The binder covers a surface of an AhpC/TSA family protein from Cohnella that is made largely of loops. One part is the target's N-terminal segment, which offers aromatic and methionine side chains, arginines and accessible backbone groups. The rest includes an isoleucine-rich loop, a short cysteine-bearing loop, and a stretch leading from a strand into a helix. The binder is a 92-residue minibinder that meets this surface with three strands, two helices and several loops.

Target sequence: MEYRKFMRGSVPEFPRGTRFPERLALRSGDEETELSWLQHTASGAVVFVMSAGCEACDLDAAVGFMEERPELDYLLLAEASEAEHELLAKELAPFPCRVERCEISAVAERTPIKIIPFMIVLDRDGFAVGSGLFNTTLDAAAHARSLGANGRAVEAGV

Starting binder sequence: VARAQTDAEHGIAVVLERDENGELEADFYEMPPPPEDESREAAERYFDRVRALVDREIERLERKGGGNEEAIEALREARRRLEAAEEDYFSQ

Modelled complex:
């Protein structure tokens, strides 16, 4: 008998080898936000999906990762009030991180992202090479292990 | 929005989300497949890791104080389900 059968299931991935959307409606009723810049990065990118009201969403985990990989470009999709967004943007100003307000439900309508805090690691052409939940910088680094310094995917387990 | 606490070293998470009736539920999820190891010792470690994760989240929420009682109860119910699964597995 498998001792793991009590598990609900596996955390949904953002499918490896697919491109992050060029345009995405971040809030219900809003115009789509242009995200095509994620397809043309020097070294790859990471998209963080978090909520200011989410106690498990540790901004320090994302900050620690950005400090380890300063060559990457970053997008934070944050479910936050206008005031909370301003605080996030101020705290993240030292990093190459764009902060966009979102509704998680709107993002989930067009992506596999259903559980937060979530991150998607993109190669320099915007193709997903890793994704998953994270609470620590080590969690984030594990998802990024397939992204080499030149922004290209490397073999898993190397 | 579902919120998660993770143990990336062991590829497990505990997730809180509301069900279709609006009730808060906690469930356990795993990352892509671990190495096959069917030994008793592997099973003991797995249950220990999941228990440690849920206990860590309960303790975190208890330290934060009021306003987390519903989440703590959901996590305790998930912990009871974990213990029942452990008992069933080892009582074969």
């Amino acid at each position: 008998m498998e001792y793991r059968k009590f598990m609900r299931g596996s955390v949904p991935e953002f499918p490896r080898g697919t491109r992050f959307p060029e345009r995405l409606a971040l809030r219900s009723g809003d115009e789509e936000t242009e995200l095509s810049w994620l397809q043309h990065t020097a070294s790859g990118a990471v998209v963080f999906v978090m909520s200011a009201g989410c106690e498990a969403c540790d901004l320090d985990a994302a900050v620690g990762f950005m400090e380890e990989r300063p060559e990457l470009d970053y997008l934070l999709l944050a479910e936050a009030s206008e005031a909370e967004h301003e605080l996030l943007a101020k705290e993240l100003a030292p990093f190459p991180c764009r902060v966009e307000r979102c509704e998680i439900s709107a993002v989930a309508e067009r992506t596999p992202i259903k559980i937060i805090p979530f991150m998607i690691v993109l190669d320099r052409d915007g193709f997903a090479v890793g994704s998953g939940l994270f609470n620590t910088t080590l969690d984030a680094a594990a998802h990024a292990r397939s992204l080499g310094a030149n922004g290209r995917a490397v073999e898993a387990g190397v | 929005v579902a919120r998660a606490q993770t143990d990336a070293e062991h590829g497990i998470a505990v997730v809180l989300e509301r069900d279709e009736n609006g009730e808060l539920e906690a469930d356990f999820y795993e990352m892509p497949p671990p190495p096959e190891d069917e030994s008793r010792e592997a099973a003991e470690r797995y249950f220990d890791r999941v228990r440690a994760l849920v206990d860590r989240e309960i303790e975190r929420l208890e330290r934060k104080g009021g306003g987390n009682e519903e989440a703590i109860e959901a996590l305790r119910e998930a912990r009871r389900r974990l213990e029942a699964a452990e008992e069933d597995y080892f009582s074969q």

All structures and outcomes described here are computational predictions, and none has been measured experimentally.

In the starting design, binder Ala2, Ala4 and Thr6, in and just before the first strand, form hydrogen bonds along target Ile116 and Asn135. The third strand pairs with the backbone of target Arg8, Gly9 and Val11, while side chains from both helices gather around target Tyr3 and Phe6. Each variant is made from the best design so far, called the incumbent, and is compared with it. Mutations always refer to the binder.

## Variant 1: Glu25Ile + Phe28Arg

Glu25Ile + Phe28Arg ranks far lower than the starting design, and no reliable bound arrangement emerges. Binder Glu25 only grazes target Arg8, whereas Phe28, also in the third strand, lies against target Phe6 and Met7 and pairs with the Arg8 backbone. Placing a charge among these nonpolar side chains is the likelier cause, although neither mutation is tested alone.

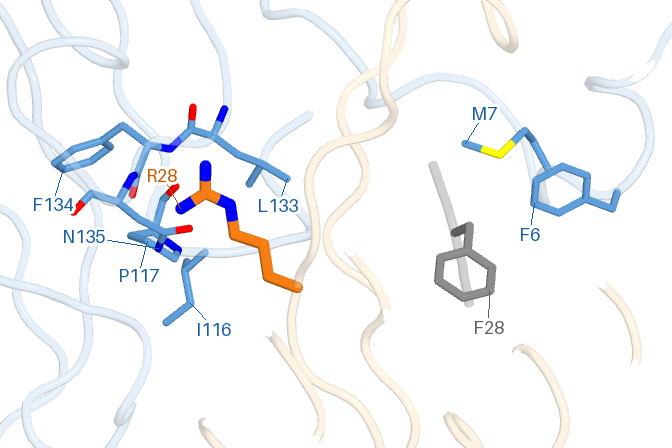
Phe28Arg is overlaid on the incumbent's pose near target Phe6, Met7 and Leu133, with the old side chain in gray, the new one in orange and target residues in blue. Throughout, dashed lines are the polar contacts of just the one model drawn; the text counts only contacts that most of the models share.

## Variant 2: Met31Ile + Ala42Val

Met31Ile + Ala42Val is expected to reduce affinity greatly. In the incumbent, binder Met31 reaches from a loop to target Val11, and Ala42 in the first helix lightly brushes target Tyr3. Both replacements are nonpolar but branch close to the backbone, which may disturb the local fit, and valine suits a helix less well than alanine. The modelled complex is too uncertain to confirm either explanation.

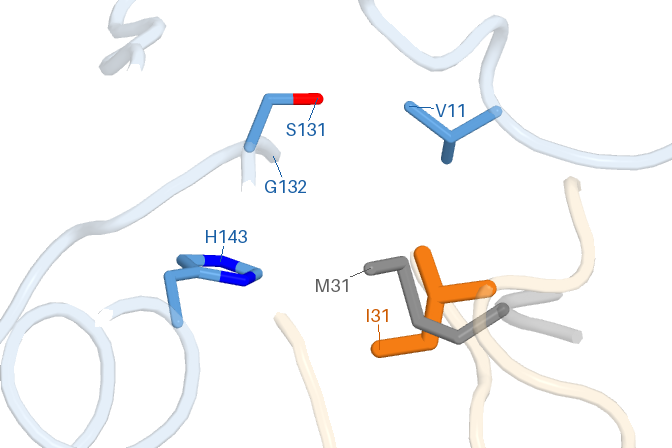
Met31Ile is superimposed on the incumbent's pose, with target Val11, Ser131, Gly132 and His143.

## Variant 3: Asp27Gln + Tyr29His

Asp27Gln + Tyr29His is computed to be strongly unfavorable, and the binder cannot be placed with confidence. Both positions lie in the third strand, where Asp27 meets target Arg8 and Tyr29 spans target Arg8, Gly9, Val11 and Ile115. Glutamine removes a negative charge beside the arginine, while the smaller, more polar histidine ring may bridge the two target loops less well.

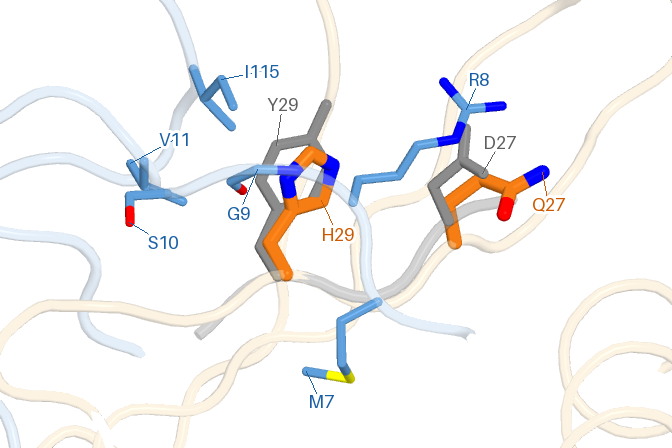
Tyr29His and Asp27Gln are shown with target Met7 through Val11 and Ile115.

## Variant 4: Arg3Pro + Ala85Gly

With Arg3Pro + Ala85Gly, the design ranks much lower. Binder Arg3, in the first strand, originally rests on target Cys54, and Ala85, in the second helix, touches target Phe6. The new contacts cannot be assigned reliably, but both mutations could plausibly harm the fold. Proline lacks an amide hydrogen and fits strands poorly, while glycine loosens a helix and removes the methyl group facing the target's ring.

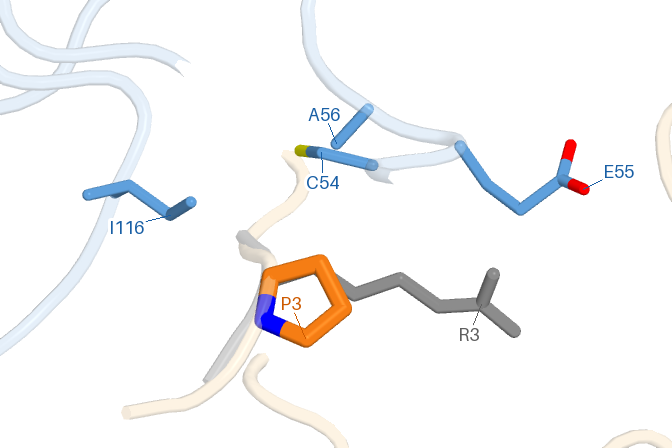
Arg3Pro appears beside target Cys54, Glu55, Ala56 and Ile116.

## Variant 5: Gln5Asn + Glu38Lys

A large reduction in affinity is expected for Gln5Asn + Glu38Lys, which yields no dependable pose. Binder Gln5, in the first strand, contacts target Asn135, and loop residue Glu38 scarcely reaches target Tyr3. One mutation shortens an amide side chain and the other reverses a charge, but these modest contacts do not explain so large a loss.

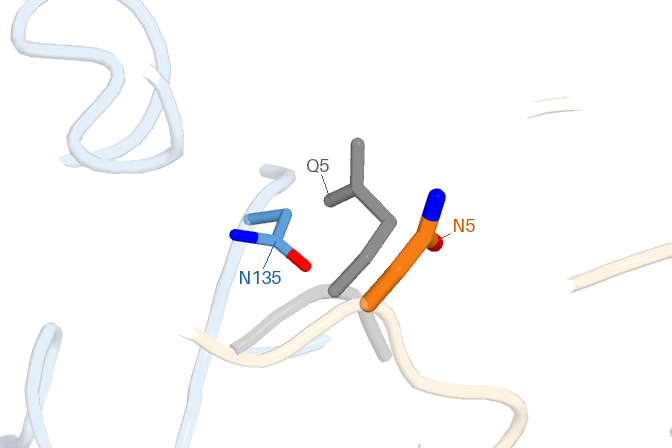
Gln5Asn is laid onto the incumbent's pose next to target Asn135.

## Variant 6: Met31Thr + Tyr89Met

Met31Thr + Tyr89Met ranks far below the incumbent, and its position on the target is unresolved. Threonine is shorter and more polar than the methionine that covers target Val11. Binder Tyr89, in the second helix, lies against target Met1, Glu2 and Tyr3, and a flexible methionine may be a poor substitute for its broad ring. Either loss of packing could contribute.

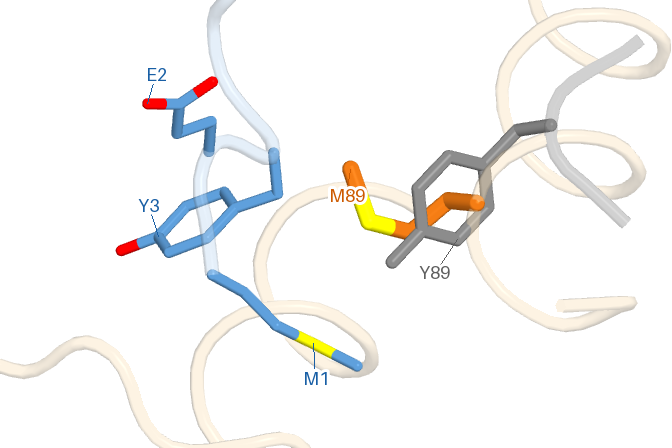
Tyr89Met is shown with target Met1, Glu2 and Tyr3.

## Variant 7: Asp37Met + Tyr89Met

Asp37Met + Tyr89Met is computed to be unfavorable, again without a trustworthy pose. Binder loop residue Asp37 originally makes a backbone hydrogen bond to target Tyr3, which a new side chain could disturb indirectly by reshaping the loop. Since both variants containing Tyr89Met rank lower, the ring probably helps to hold the target's N-terminus, though its effect is not isolated.

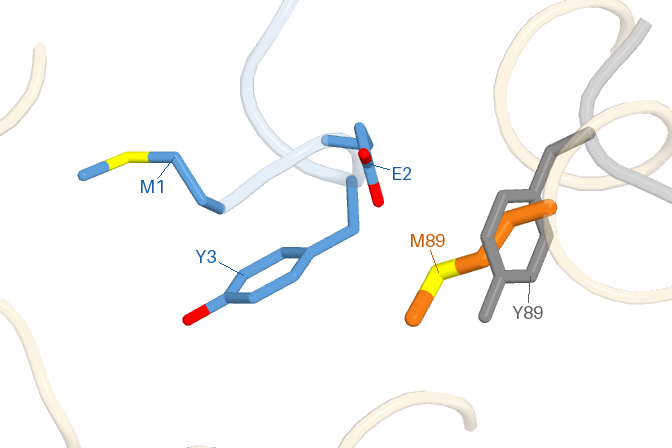
Target Met1, Glu2 and Tyr3 are drawn around Tyr89Met in this variant.

## Variant 8: Ala2Leu + Glu30Leu

Ala2Leu + Glu30Leu is expected to reduce affinity sharply, and no convincing complex is obtained. Binder Ala2, in the N-terminal loop, touches target Ile115 and pairs with the Ile116 backbone, where leucine may be too bulky. Binder Glu30, in the third strand, forms a salt bridge with target Arg4, contacts Met7 and pairs with the backbone of Gly9 and Val11. Leucine offers no polar side-chain group to this partly polar site.

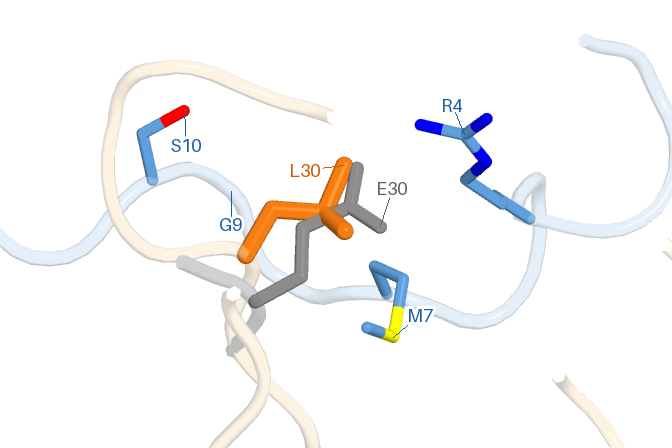
Glu30Leu is shown among target Arg4, Met7, Gly9 and Ser10.

## Variant 9: Gln5Leu + Pro32Glu

Gln5Leu + Pro32Glu ranks about level with the incumbent and is not retained. Binder Leu5 contacts target Asn135 as glutamine does, suggesting that an amide is dispensable here. In the loop, Glu32 gives up proline's marginal contact with target Glu13. Elsewhere, binder Tyr29 gains packing against target Ser10, while binder Thr6 loses packing against target Asn135.

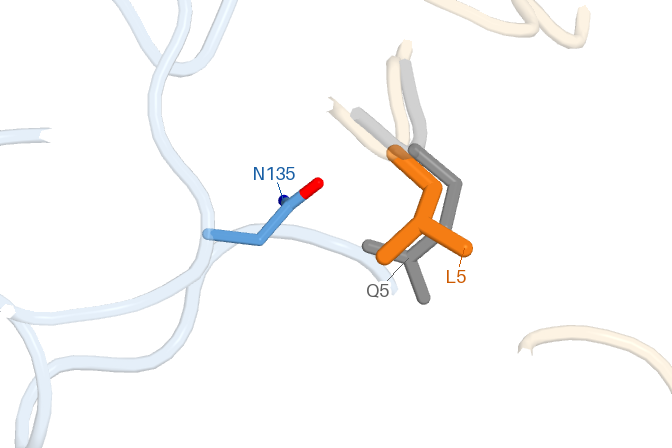
Gln5Leu is drawn beside target Asn135.

## Variant 10: Glu30Arg + Ala42Gly

Glu30Arg + Ala42Gly is computed to be roughly neutral, so the starting design remains the incumbent. Binder Arg30 replaces the salt bridge to target Arg4 with a close approach of like charges, yet it keeps the backbone pairing and lies along target Arg4, Met7 and Gly9. The added packing may offset the repulsion, and the salt bridge appears not to be essential. Binder Gly42 has no persistent target contact, and Tyr46 loses touch with target Phe6.

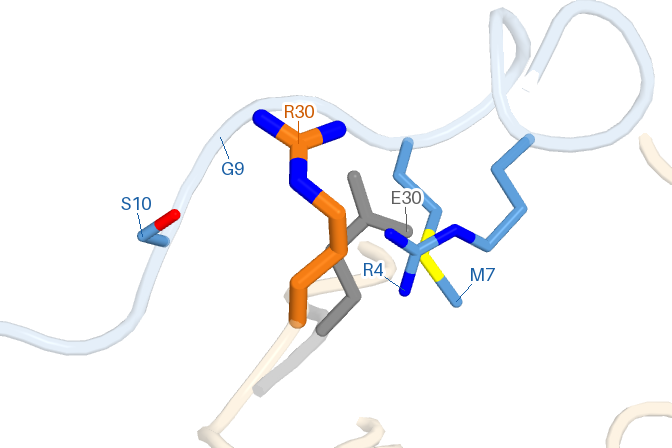
Glu30Arg appears with target Arg4, Met7, Gly9 and Ser10.

## Variant 11: Arg3Glu + Ala8Ile

Arg3Glu + Ala8Ile is expected to enhance affinity greatly and becomes the incumbent. Binder Glu3 keeps the contact with target Cys54 and adds hydrogen bonds to the backbone of Glu55 and Ala56. A carboxylate can accept bonds from backbone amides, which an arginine side chain cannot, and this may be why it suits a loop that is itself acidic. In the loop after the first strand, binder Ile8 retains alanine's contact with target Asp139 and extends to His143. Both mutations add contacts, so the gain cannot be assigned to just one.

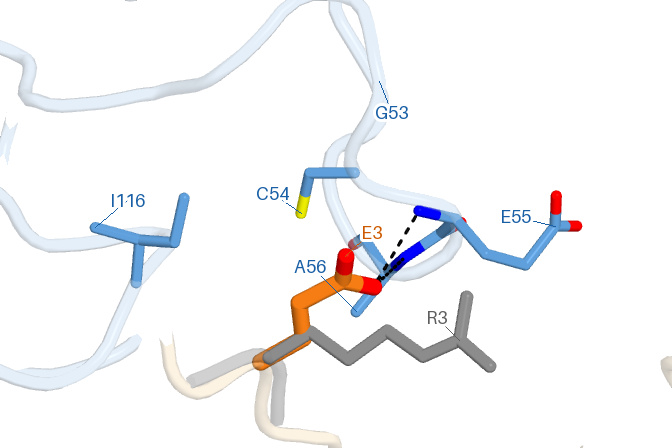
Arg3Glu is shown with target Gly53 through Ala56 and Ile116.

## Variant 12: Thr6Val + Glu30Arg

Thr6Val + Glu30Arg ranks higher than the new incumbent, and both mutations are carried forward. In the first strand, Val6 preserves threonine's packing on target Leu133 and its backbone hydrogen bond to Asn135, with a similar shape but less polarity. Binder Arg30 packs as in variant 10 and, despite the nearby like charge, now also forms hydrogen bonds to target Ser10 and the Arg4 backbone. Binder Ile12 and Pro35 gain contacts with target Met7 and Tyr3, respectively. Because Glu30Arg also occurs in a neutral pair, the benefit may depend on its partner mutation or on the changed background.

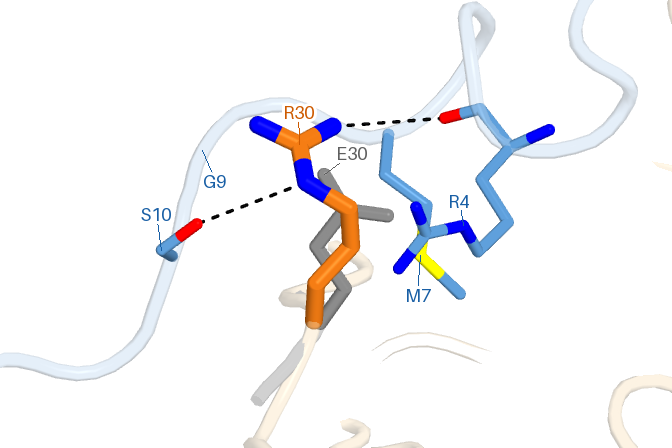
Target Arg4, Met7, Gly9 and Ser10 are drawn around Glu30Arg in this variant.

## Variant 13: Pro33Asn + Glu38Leu

Pro33Asn + Glu38Leu is computed to be highly unfavorable. Binder Leu38 makes fuller contact with target Tyr3 than glutamate does, and position 33 has no stable target contact before or after. However, binder Glu3 loses its hydrogen bond to target Ala56, Ile8 leaves target His143, and Arg30 releases the backbone of target Arg4. Removing a proline may loosen this loop and shift the binder, at a cost that outweighs the local gain.

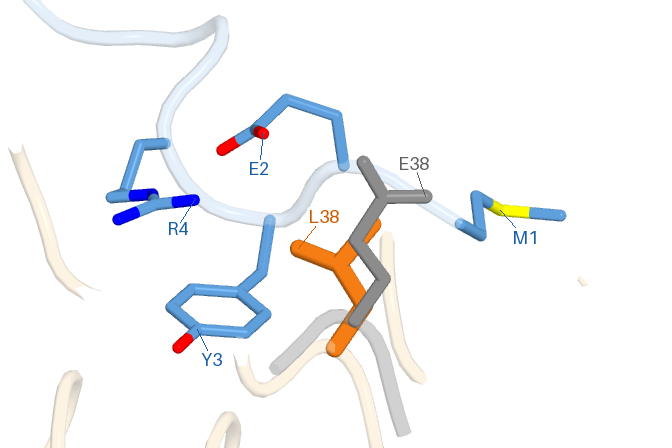
Glu38Leu is shown near target Met1, Glu2, Tyr3 and Arg4.

## Variant 14: Phe28Leu + Pro33Asn

The pair Phe28Leu + Pro33Asn ranks much lower than the incumbent. Binder Leu28 still touches target Met7 and pairs with the Arg8 backbone, but no longer reaches Phe6. Its neighbor Tyr29 loses contact with target Gly9 and Ser10, although Asn33 gains a backbone hydrogen bond to target Arg4. Lost aromatic packing is a reasonable explanation, but Pro33Asn, shared with the preceding variant, may also be responsible.

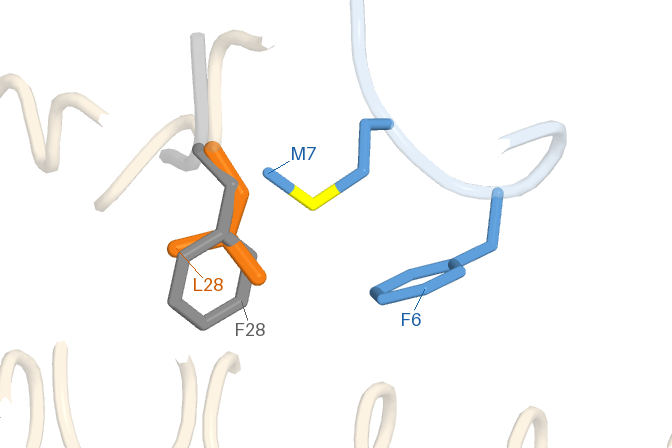
Phe28Leu is drawn with target Phe6 and Met7.

## Variant 15: Glu3Leu + Val6Leu

Glu3Leu + Val6Leu is expected to reduce affinity substantially. Binder Leu3 cannot accept hydrogen bonds from target Glu55 and Ala56 through its side chain, and only skims Cys54 and Ile116. Binder Leu6 contacts target Leu133 and Asn135 but lacks valine's backbone hydrogen bond. Binder Ala2 also loses its packing on target Ile115 and its pairing with Ile116, suggesting that the binder's N-terminal stretch is displaced.

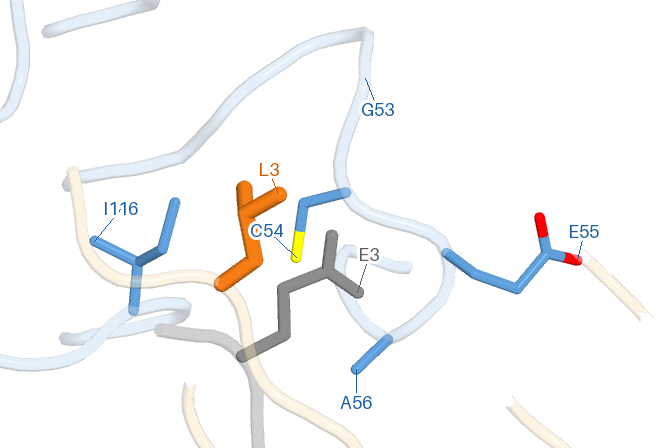
Glu3Leu appears beside target Gly53 through Ala56 and Ile116.

## Variant 16: Phe28Gln + Asn68Glu

Phe28Gln + Asn68Glu is computed to be very unfavorable and leaves the bound geometry uncertain. Binder loop residue Asn68 has no lasting target contact in the incumbent, so the more likely cause is the replacement of Phe28 by a polar amide beside target Phe6 and Met7. This reading agrees with the arginine and leucine variants, which also lack the ring.

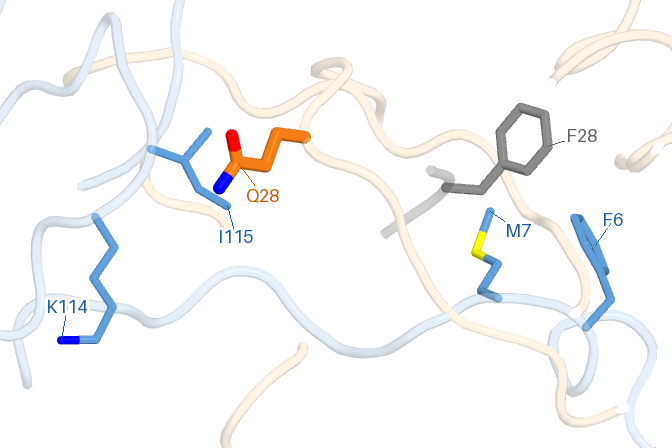
Phe28Gln is overlaid on the incumbent's pose with target Phe6, Met7, Lys114 and Ile115.

## The resulting design and the target's preferences

The best design is variant 12, which carries Arg3Glu + Thr6Val + Ala8Ile + Glu30Arg. It ranks far higher than the starting design, and its interface is predicted with confidence.

Final binder sequence: VAEAQVDIEHGIAVVLERDENGELEADFYRMPPPPEDESREAAERYFDRVRALVDREIERLERKGGGNEEAIEALREARRRLEAAEEDYFSQ

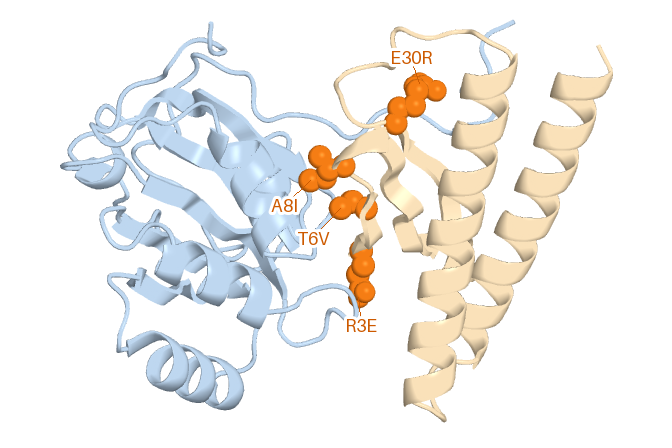
The whole final complex is shown with the target in pale blue, the binder in pale orange and the side chains that differ from the start as orange spheres.

Since every variant changes two residues, preferences at single positions remain inferences. In and around the binder's first strand, the predictions favor glutamate at position 3 to engage the backbone of target Glu55 and Ala56, a compact branched residue such as valine at position 6 against target Leu133, and a larger nonpolar residue such as isoleucine at position 8 to reach target His143. Binder Ala2 and Ala4 maintain backbone pairing with target Ile116, while position 5 appears to accept either glutamine or leucine.

Against the target's N-terminal segment, the predictions favor keeping the binder's aromatic residues Phe28, Tyr29 and Tyr89, together with Met31. Binder position 30 accommodates a long side chain of either charge, with backbone pairing to target Gly9 and Val11 preserved in both cases. The predictions disfavor variants that remove or shrink these rings, put leucine at binder position 2, 3, 6 or 30, or replace Met31 with a residue branched near the backbone. They also argue against changes likely to alter the binder's backbone, such as introducing proline into the first strand or removing it from position 33.